The target is a CBS domain protein from Eubacteriales, and the sequence used here may represent just one domain of it. The binding site centers on its N-terminal stretch, a mix of loop and short helix, together with a later helix, a strand and neighboring loops.

Target sequence: MNALFLLTSKSDVAYLYDHNDIRQGLARMRIHHYTAIPVITAAGDYVGCISEGDFLWALIDRKDELPDLTIRDLIRPDFNRAAHIDITMETLLERVKVQNFVPITDDRNKFIGIITRKDVICYFQQRYEKEAIEDTKPLAVG

The binder is a nanobody (VHH) of 112 residues. Numbering runs sequentially along each chain and follows no antibody scheme.

Starting design: EVQLVESGGGLVQAGGSLRLSCVASGIGMISKQNAWYRQPPGNERDWVATILDMSIYYADSVKGRFTVSRDNAKNTLYLQMNSLEPEDTATYYCWDLGFIIWGQGTLVTVSS

This is the structural model for those sequences.
């Protein structure tokens, strides 16, 4: 089953631009209380994801470079690869075991949004609650 | 509570057209993230189209034949289906992410 119906649109998601400097990146993560955040180009192409840990190690290991570093310089190539709009529920479930969200791209590699672990849980929780209600003898109180 | 209500399904000959509608019942408003899915007889529910703000995405099997639109004044999502084929026979479901609900579906049967 295609899982795209769980997508949260880019317009409702915080992200960074790859050309942002380190201070801009940290400020935006702090405001949104994110431990990890998607990164895109100015044209909207998905670049990757960056975590608080990536910033931490840059501050420790690359202190002398900091004024010249951008978010792109911190991106790990295989961290939280985007999935396509054809994402299946099976693939989504495997991905959210490991990551809090899965970035989604279209055929042109444009970032269109994310599917969160929270929304996956909420979806199955609602189905579980519906199934539990149908299995109980009393239907209503009051 | 909020229910999504699909309508406009029916029997149509191959090459024909139908327009499906989806509206939220009561005081609920459809969110800015909606989708159409379909379930062919004896098969899994399959993706048809998704609308995100101003962007619309279609499954390859329906591109050029199906068009999604939204009328915010009427709180209604539409699916215009042209050049219908027998493999388009399915129950069509509306999805709204904001309410985390499916509609109850409307049956489309395309005869050869």
């Amino acid at each position: 089953m295609n899982a795209l119906f769980l997508l949260t649109s880019k317009s409702d998601v915080a992200y960074l631009y790859d050309h942002n400097d380190i201070r801009q990146g940290l400020a935006r993560m702090r405001i949104h209380h994110y431990t990890a955040i998607p990164v895109i180009t100015a044209a909207g192409d998905y670049v990757g994801c960056i975590s608080e840990g990536d910033f931490l190690w840059a501050l420790i290991d690359r202190k002398d470079e900091l004024p010249d570093l951008t978010i792109r310089d911190l991106i790990r190539p295989d961290f939280n690869r985007a999935a396509h709009i054809d994402i299946t529920m099976e693939t989504l479930l495997e991905r959210v075991k490991v990551q809090n969200f899965v970035p989604i791209t279209d055929d042109r590699n444009k970032f269109i949004g994310i599917i969160t672990r929270k929304d996956v849980i909420c979806y199955f929780q609602q189905r579980y609650e519906k199934e539990a209600i149908e299995d109980t003898k009393p239907l209503a109180v009051g | 509570e909020v229910q999504l209500v699909e309508s406009g399904g029916g029997l149509v000959q191959a090459g024909g057209s139908l327009r499906l509608s989806c509206v939220a019942s009561g005081i609920g408003m459809i969110s800015k993230q909606n989708a159409w899915y379909r379930q062919p007889p004896g098969n899994e529910r399959d993706w048809v189209a998704t609308i995100l703000d101003m962007s619309i995405y279609y499954a390859d099997s329906v591109k050029g034949r199906f068009t999604v639109s939204r009328d915010n004044a009427k709180n209604t999502l539409y699916l215009q289906m042209n050049s219908l084929e027998p493999e388009d026979t399915a129950t069509y479901y509306c999805w709204d992410l904001g309410f985390i609900i499916w509609g109850q579906g409307t049956l489309v049967t395309v005869s050869s």

All structures here are computed, and every effect on binding is a judgment from a predicted interface, with nothing measured.

In the starting model, the binder's framework residues Y37, E44, R45, W47 and W102 gather around the target's M1, N2, L4 and F5. From CDR1, K32 forms a salt bridge with target D12, and Q33 hydrogen-bonds to the target's backbone. CDR2 lies against target L7, S9, S11, D106 and I112, while CDR3 meets F5, L6, Y123 and Q126. Each variant makes one or more swaps in the binder and is compared with the working design, the best one so far.

## Variant 1: I100→V

The swap I100→V is predicted to hurt binding. In CDR3, I100 packs against Y123 and Q126 on the target's later helix. Valine keeps the backbone hydrogen bond to Q126 but, being one carbon shorter, loses the packing. This position probably needs enough reach to cover the helix surface. The starting design remains the working design.

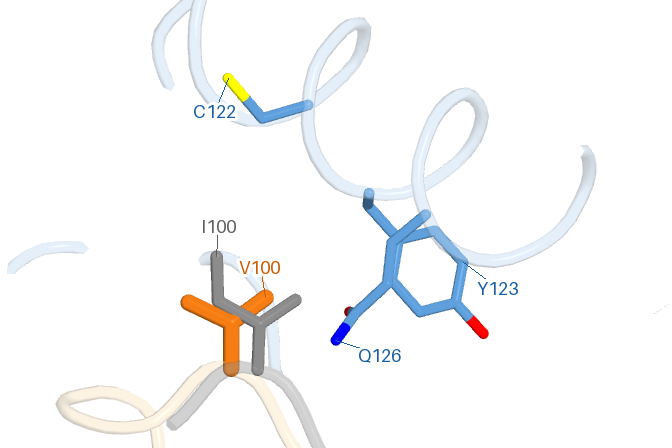
The I100→V swap near target C122, Y123 and Q126, with the old side chain in gray, the new one in orange and target residues in blue. Throughout, dashed lines are the polar contacts of just the one model drawn; the text follows the consensus of the predictions, so the two can differ.

## Variant 2: D53→L

Against the target, D53→L makes for a much worse binder in the prediction. D53, in CDR2, hydrogen-bonds to the target's loop residues S9 and S11, and a carboxylate is a natural partner for serines. Leucine is similar in size but cannot make those bonds, and the variant has no reliable modelled placement on the target. D53 stays.

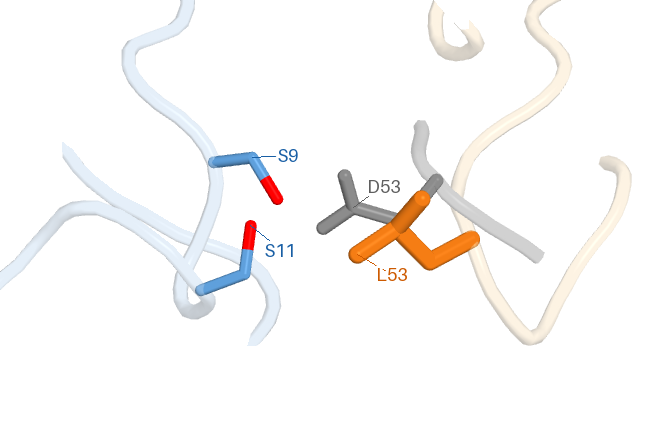
The D53→L swap beside target S9 and S11.

## Variant 3: L52→F

As for the L52→F variant, it is expected to bind the target less well. L52, also in CDR2, sits against the target's hydrophobic L7 and I112. Phenylalanine keeps both contacts and adds S9, so lost contacts do not explain the result. The rigid ring may simply fit less comfortably than leucine, which is retained.

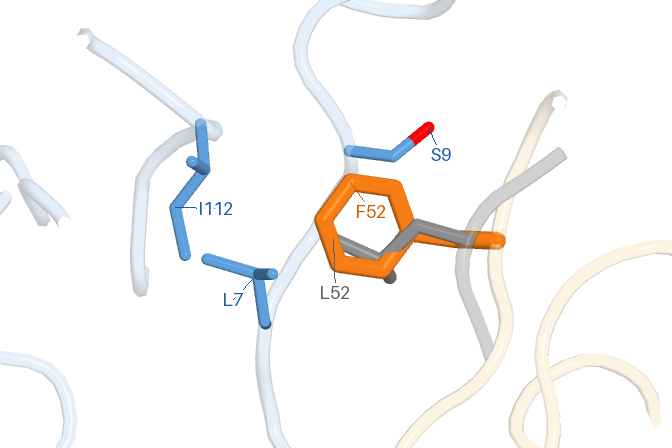
The L52→F swap with target L7, S9 and I112.

## Variant 4: D53→G

The computed effect of D53→G on binding is strongly unfavorable. Glycine removes the side chain that bonded to target S9 and S11, and makes no lasting contact of its own. Since leucine and glycine both fare badly here, the likeliest common cause is the loss of aspartate's hydrogen bonds. The working design is unchanged.

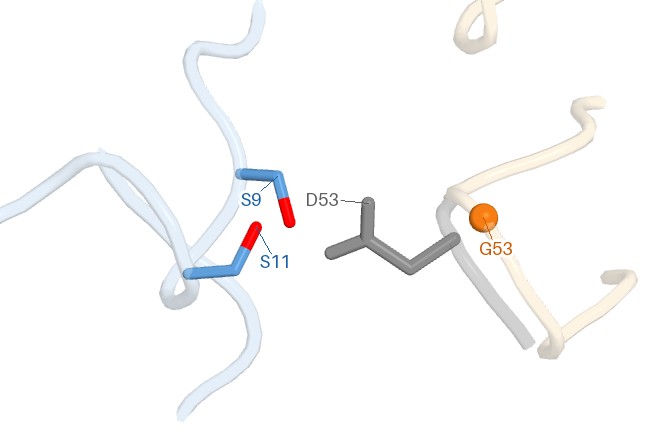
The D53→G swap next to target S9 and S11.

## Variant 5: W95→F

With W95→F, the binder appears in the model to hold the target far less tightly. W95 in CDR3 does two jobs: it packs against target F5 and Y123, and it hydrogen-bonds to the backbone of F5. Phenylalanine, smaller and lacking the indole NH, keeps only the packing on F5.

The change spreads. Binder K32 loses its salt bridge to D12, and Y37 loses its packing on N2 and its bond to the L4 backbone. New contacts from binder Q33 to S11 and from Y57 to I85 evidently do not compensate. Tryptophan seems to help seat the whole N-terminal stretch, and it stays.

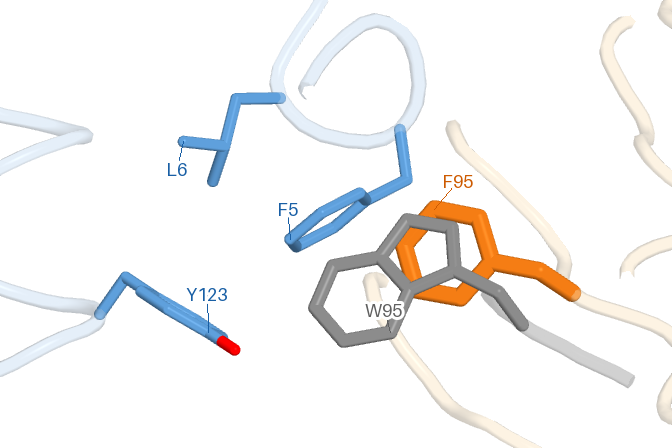
The W95→F swap among target F5, L6 and Y123.

## Variant 6: L97→W/I100→Y

The paired CDR3 swaps L97→W/I100→Y are predicted to help binding. L97 touched only target L6, whereas W97 packs against L7 and T8 and hydrogen-bonds to the L7 backbone. Y100 keeps isoleucine's packing on target Y123 but gives up the contacts with Q126.

Tryptophan's broad ring and hydrogen-bond donor plausibly suit a loop with exposed backbone, though the gain cannot be assigned to either swap alone. Both are carried forward into the new working design.

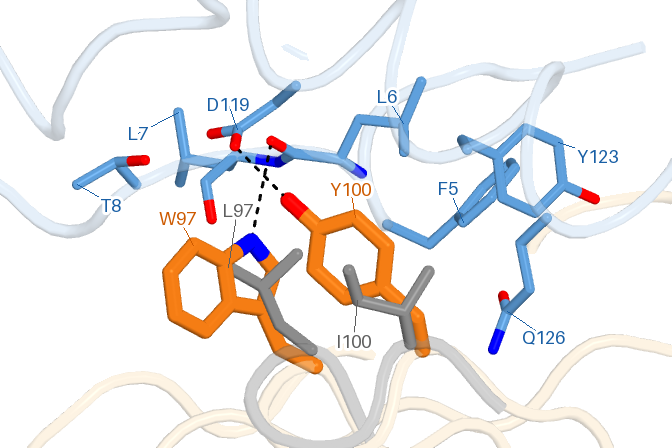
The L97→W/I100→Y swaps with target F5, L6, L7, T8, D119, Y123 and Q126.

## Variant 7: T50→W/Y57→L

In the prediction, T50→W/Y57→L makes for a far poorer binder. Both positions are in CDR2. T50 packs on target L4, and tryptophan extends that to F5 and L7. Y57 hydrogen-bonds to target D106 and packs against D106 and I112, while leucine merely grazes I112.

Elsewhere, binder Q33 gains a bond to the S9 backbone, but L52 loses I112 and Y100 loses Y123. Crowding by W50, the missing tyrosine, or both could be responsible. Neither swap is kept.

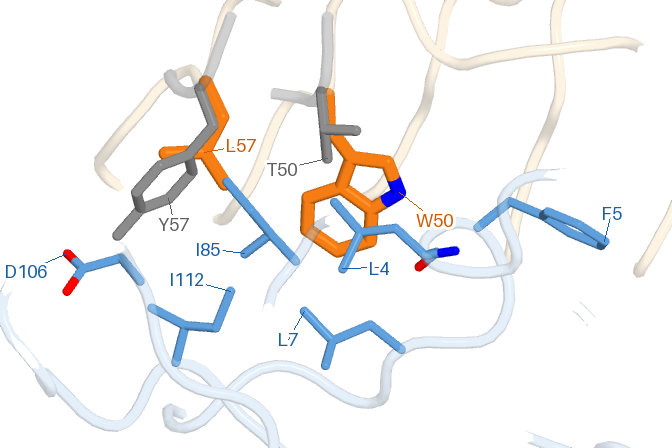
The T50→W/Y57→L swaps with target L4, F5, L7, I85, D106 and I112.

## Variant 8: Y57→N

The Y57→N variant is expected to bind the target much more weakly. Tyrosine's contacts with target D106 and I112 give way to a complex that cannot be modelled with confidence. Asparagine can donate a hydrogen bond, but it is probably too short to stand in for tyrosine and offers little surface for packing. Y57 stays.

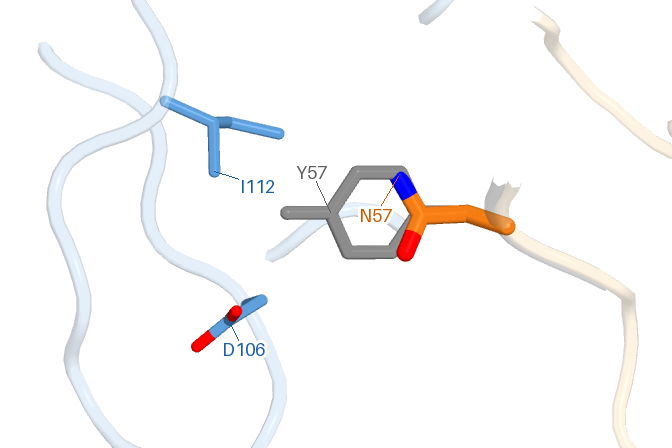
The Y57→N swap near target D106 and I112, with the variant laid onto the earlier design's pose.

## Variant 9: D53→L/W95→L

For D53→L/W95→L, the computed effect on binding is heavily unfavorable. The leucines remove the side chains that bonded to target S9 and S11 and to the F5 backbone, along with the large ring that packed on F5 and Y123. No dependable binding arrangement emerges. D53→L had a similar effect alone in variant 2, so this says little about W95→L itself. Both swaps are dropped.

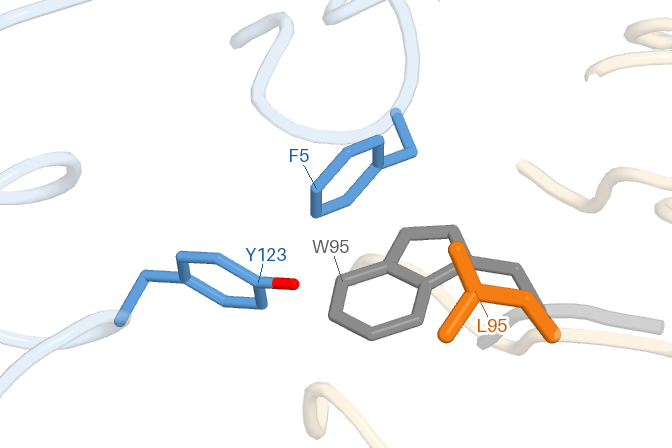
The W95→L swap beside target F5 and Y123.

## Variant 10: Y57→R

With Y57→R, the binder is predicted to grip the target far less tightly. Arginine might seem a good partner for the target's acidic D106, yet the model finds no convincing placement for this variant. A long, flexible, charged side chain apparently cannot replace a ring that both bonds to D106 and covers I112. The working design keeps its tyrosine.

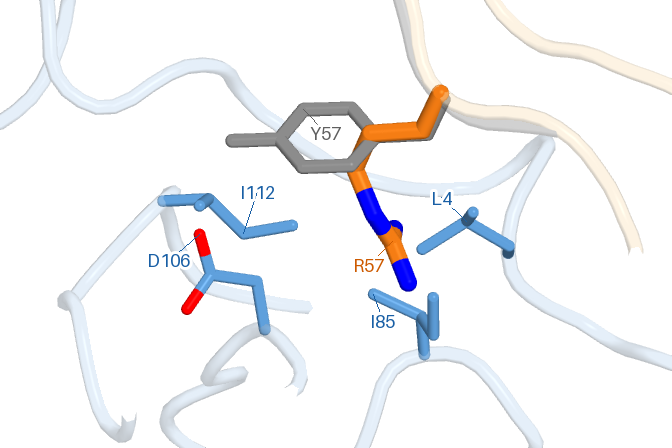
The Y57→R swap near target L4, I85, D106 and I112, with the variant laid onto the earlier design's pose.

## Variant 11: I30→T

The swap I30→T improves predicted binding. Neither isoleucine nor threonine at this CDR1 position makes a persistent contact with the target. The differences appear elsewhere, as binder Q33 gains packing on target F5 and Y100 gains packing on C122. The smaller, more polar residue may let the loops settle differently, but the contacts do not establish a cause. T30 joins the working design.

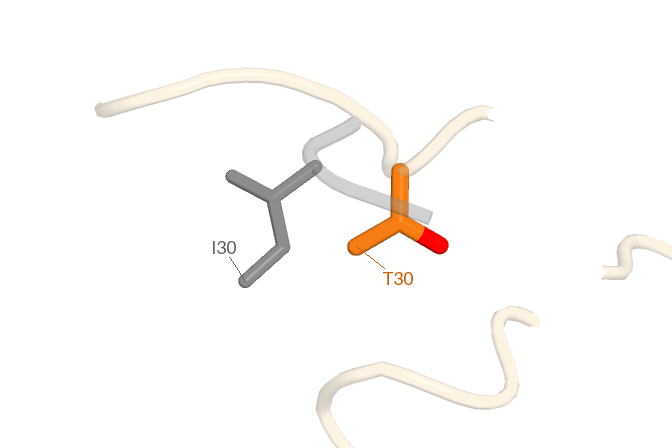
The I30→T swap, with no target residue close enough to be drawn.

## Variant 12: Y57→I

Against the target, Y57→I makes for a weaker binder by computation. Isoleucine loses the hydrogen bond and packing with target D106 and only brushes L4 and I112. Binder Q33 also loses its contacts with F5, and W97 its packing on L7, although the backbones of binder F99 and Y100 gain bonds to Q126.

The setback is milder than with asparagine or arginine, perhaps because some hydrophobic contact survives, but that is not enough to match tyrosine. The swap is discarded.

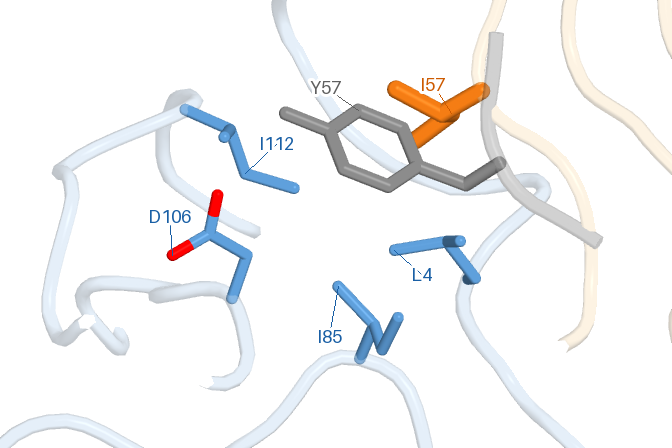
The Y57→I swap with target L4, I85, D106 and I112.

## Variant 13: Q33→R/L52→P

The Q33→R/L52→P variant is expected to bind the target far worse. In the working design, Q33 hydrogen-bonds to the backbone of target L4, F5 and L7 and packs on F5, while L52 packs on L7. After the swaps, the binder's position on the target is uncertain. Arginine may be too long for glutamine's place, and proline may distort CDR2, but the two effects cannot be separated. Neither is carried forward.

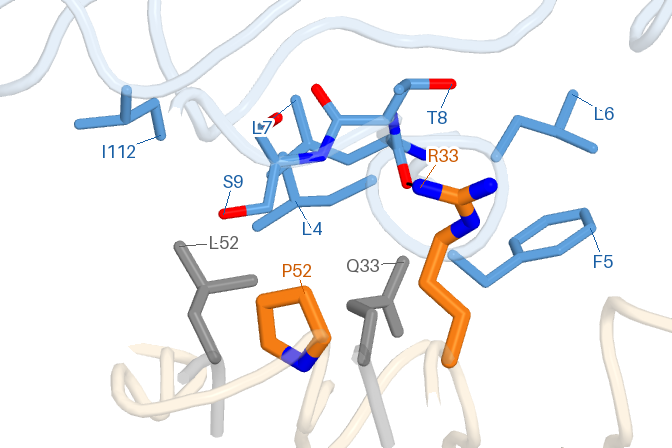
The Q33→R/L52→P swaps with target L4, F5, L6, L7, T8, S9 and I112.

## Variant 14: Y100→F

The computed effect of Y100→F on binding is favorable. In the working design, Y100 now hydrogen-bonds to target D119 and packs against D119 and C122. Removing the hydroxyl costs that bond, but phenylalanine keeps the packing, adds L6, Y123 and Q126, and restores the backbone bond to Q126.

The hydroxyl may have held the ring toward D119, away from a snugger fit along the helix. As with variant 1, broad nonpolar coverage seems to be what counts here. F100 enters the working design.

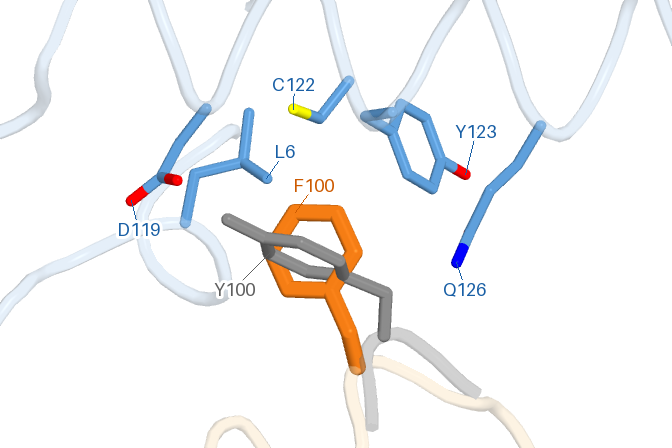
The Y100→F swap among target L6, D119, C122, Y123 and Q126.

## Variant 15: Q33→V/Y57→L

With Q33→V/Y57→L, the binder appears by prediction to bind the target much less tightly. Valine's side chain cannot make the hydrogen bonds from Q33 to the backbone of target F5 and L7. Leucine cannot bond to D106 and lacks the ring that now packs on I85, D106 and I112. The model yields no trustworthy arrangement, and either swap could be the cause. The working design stands.

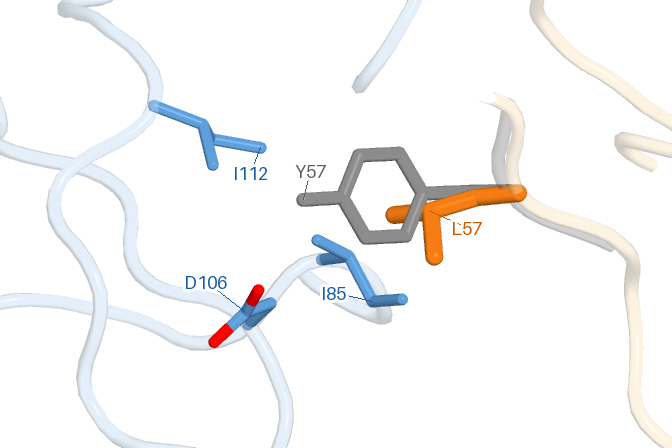
The Y57→L swap near target I85, D106 and I112, with the variant laid onto the earlier design's pose.

## The resulting design

The best design overall is variant 14, which carries I30→T/L97→W/I100→F relative to the start. It is predicted to bind far better than the starting design, and its interface is modelled with confidence.

Final design: EVQLVESGGGLVQAGGSLRLSCVASGIGMTSKQNAWYRQPPGNERDWVATILDMSIYYADSVKGRFTVSRDNAKNTLYLQMNSLEPEDTATYYCWDWGFFIWGQGTLVTVSS

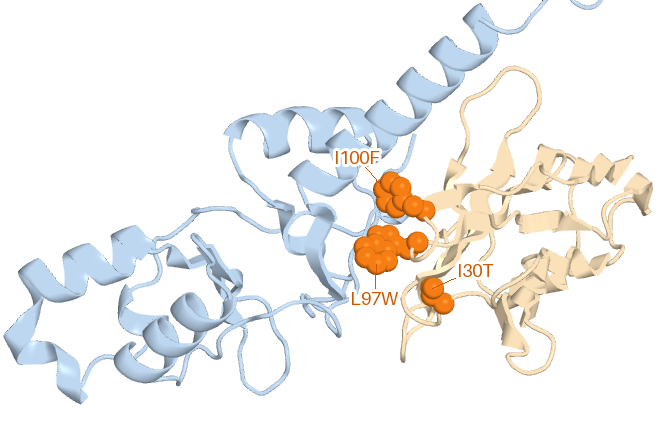
The whole final complex, with the target in pale blue, the binder in pale orange and the side chains that differ from the start as orange spheres.

## What this target wants from a binder

The predictions favor a binder that holds the target's N-terminal stretch by both its side chains and its backbone. Tryptophan at binder position 95 does both at F5. Q33 and W97 play similar roles, although they were only changed alongside other swaps. Framework residues Y37, E44, R45, W47 and W102, along with the salt bridge from K32 to target D12, complete this grip but were never varied.

Around that core, the predictions favor aspartate at 53 to bond with target S9 and S11, and leucine over phenylalanine at 52 against L7 and I112. Position 57 does best with tyrosine, whose ring and hydroxyl serve I85, I112 and D106 together. Position 100 does best with phenylalanine, a large nonpolar ring lying between target L6 and the later helix. Away from direct contact, threonine is favored over isoleucine at 30.

The swaps to avoid, on these predictions, are those that remove the hydrogen bonds at 53 or 95, shrink the side chain at 100, or trade the tyrosine at 57 for an aliphatic, short polar or positively charged residue. Added contact is no guarantee of better predicted binding, as phenylalanine at 52 shows.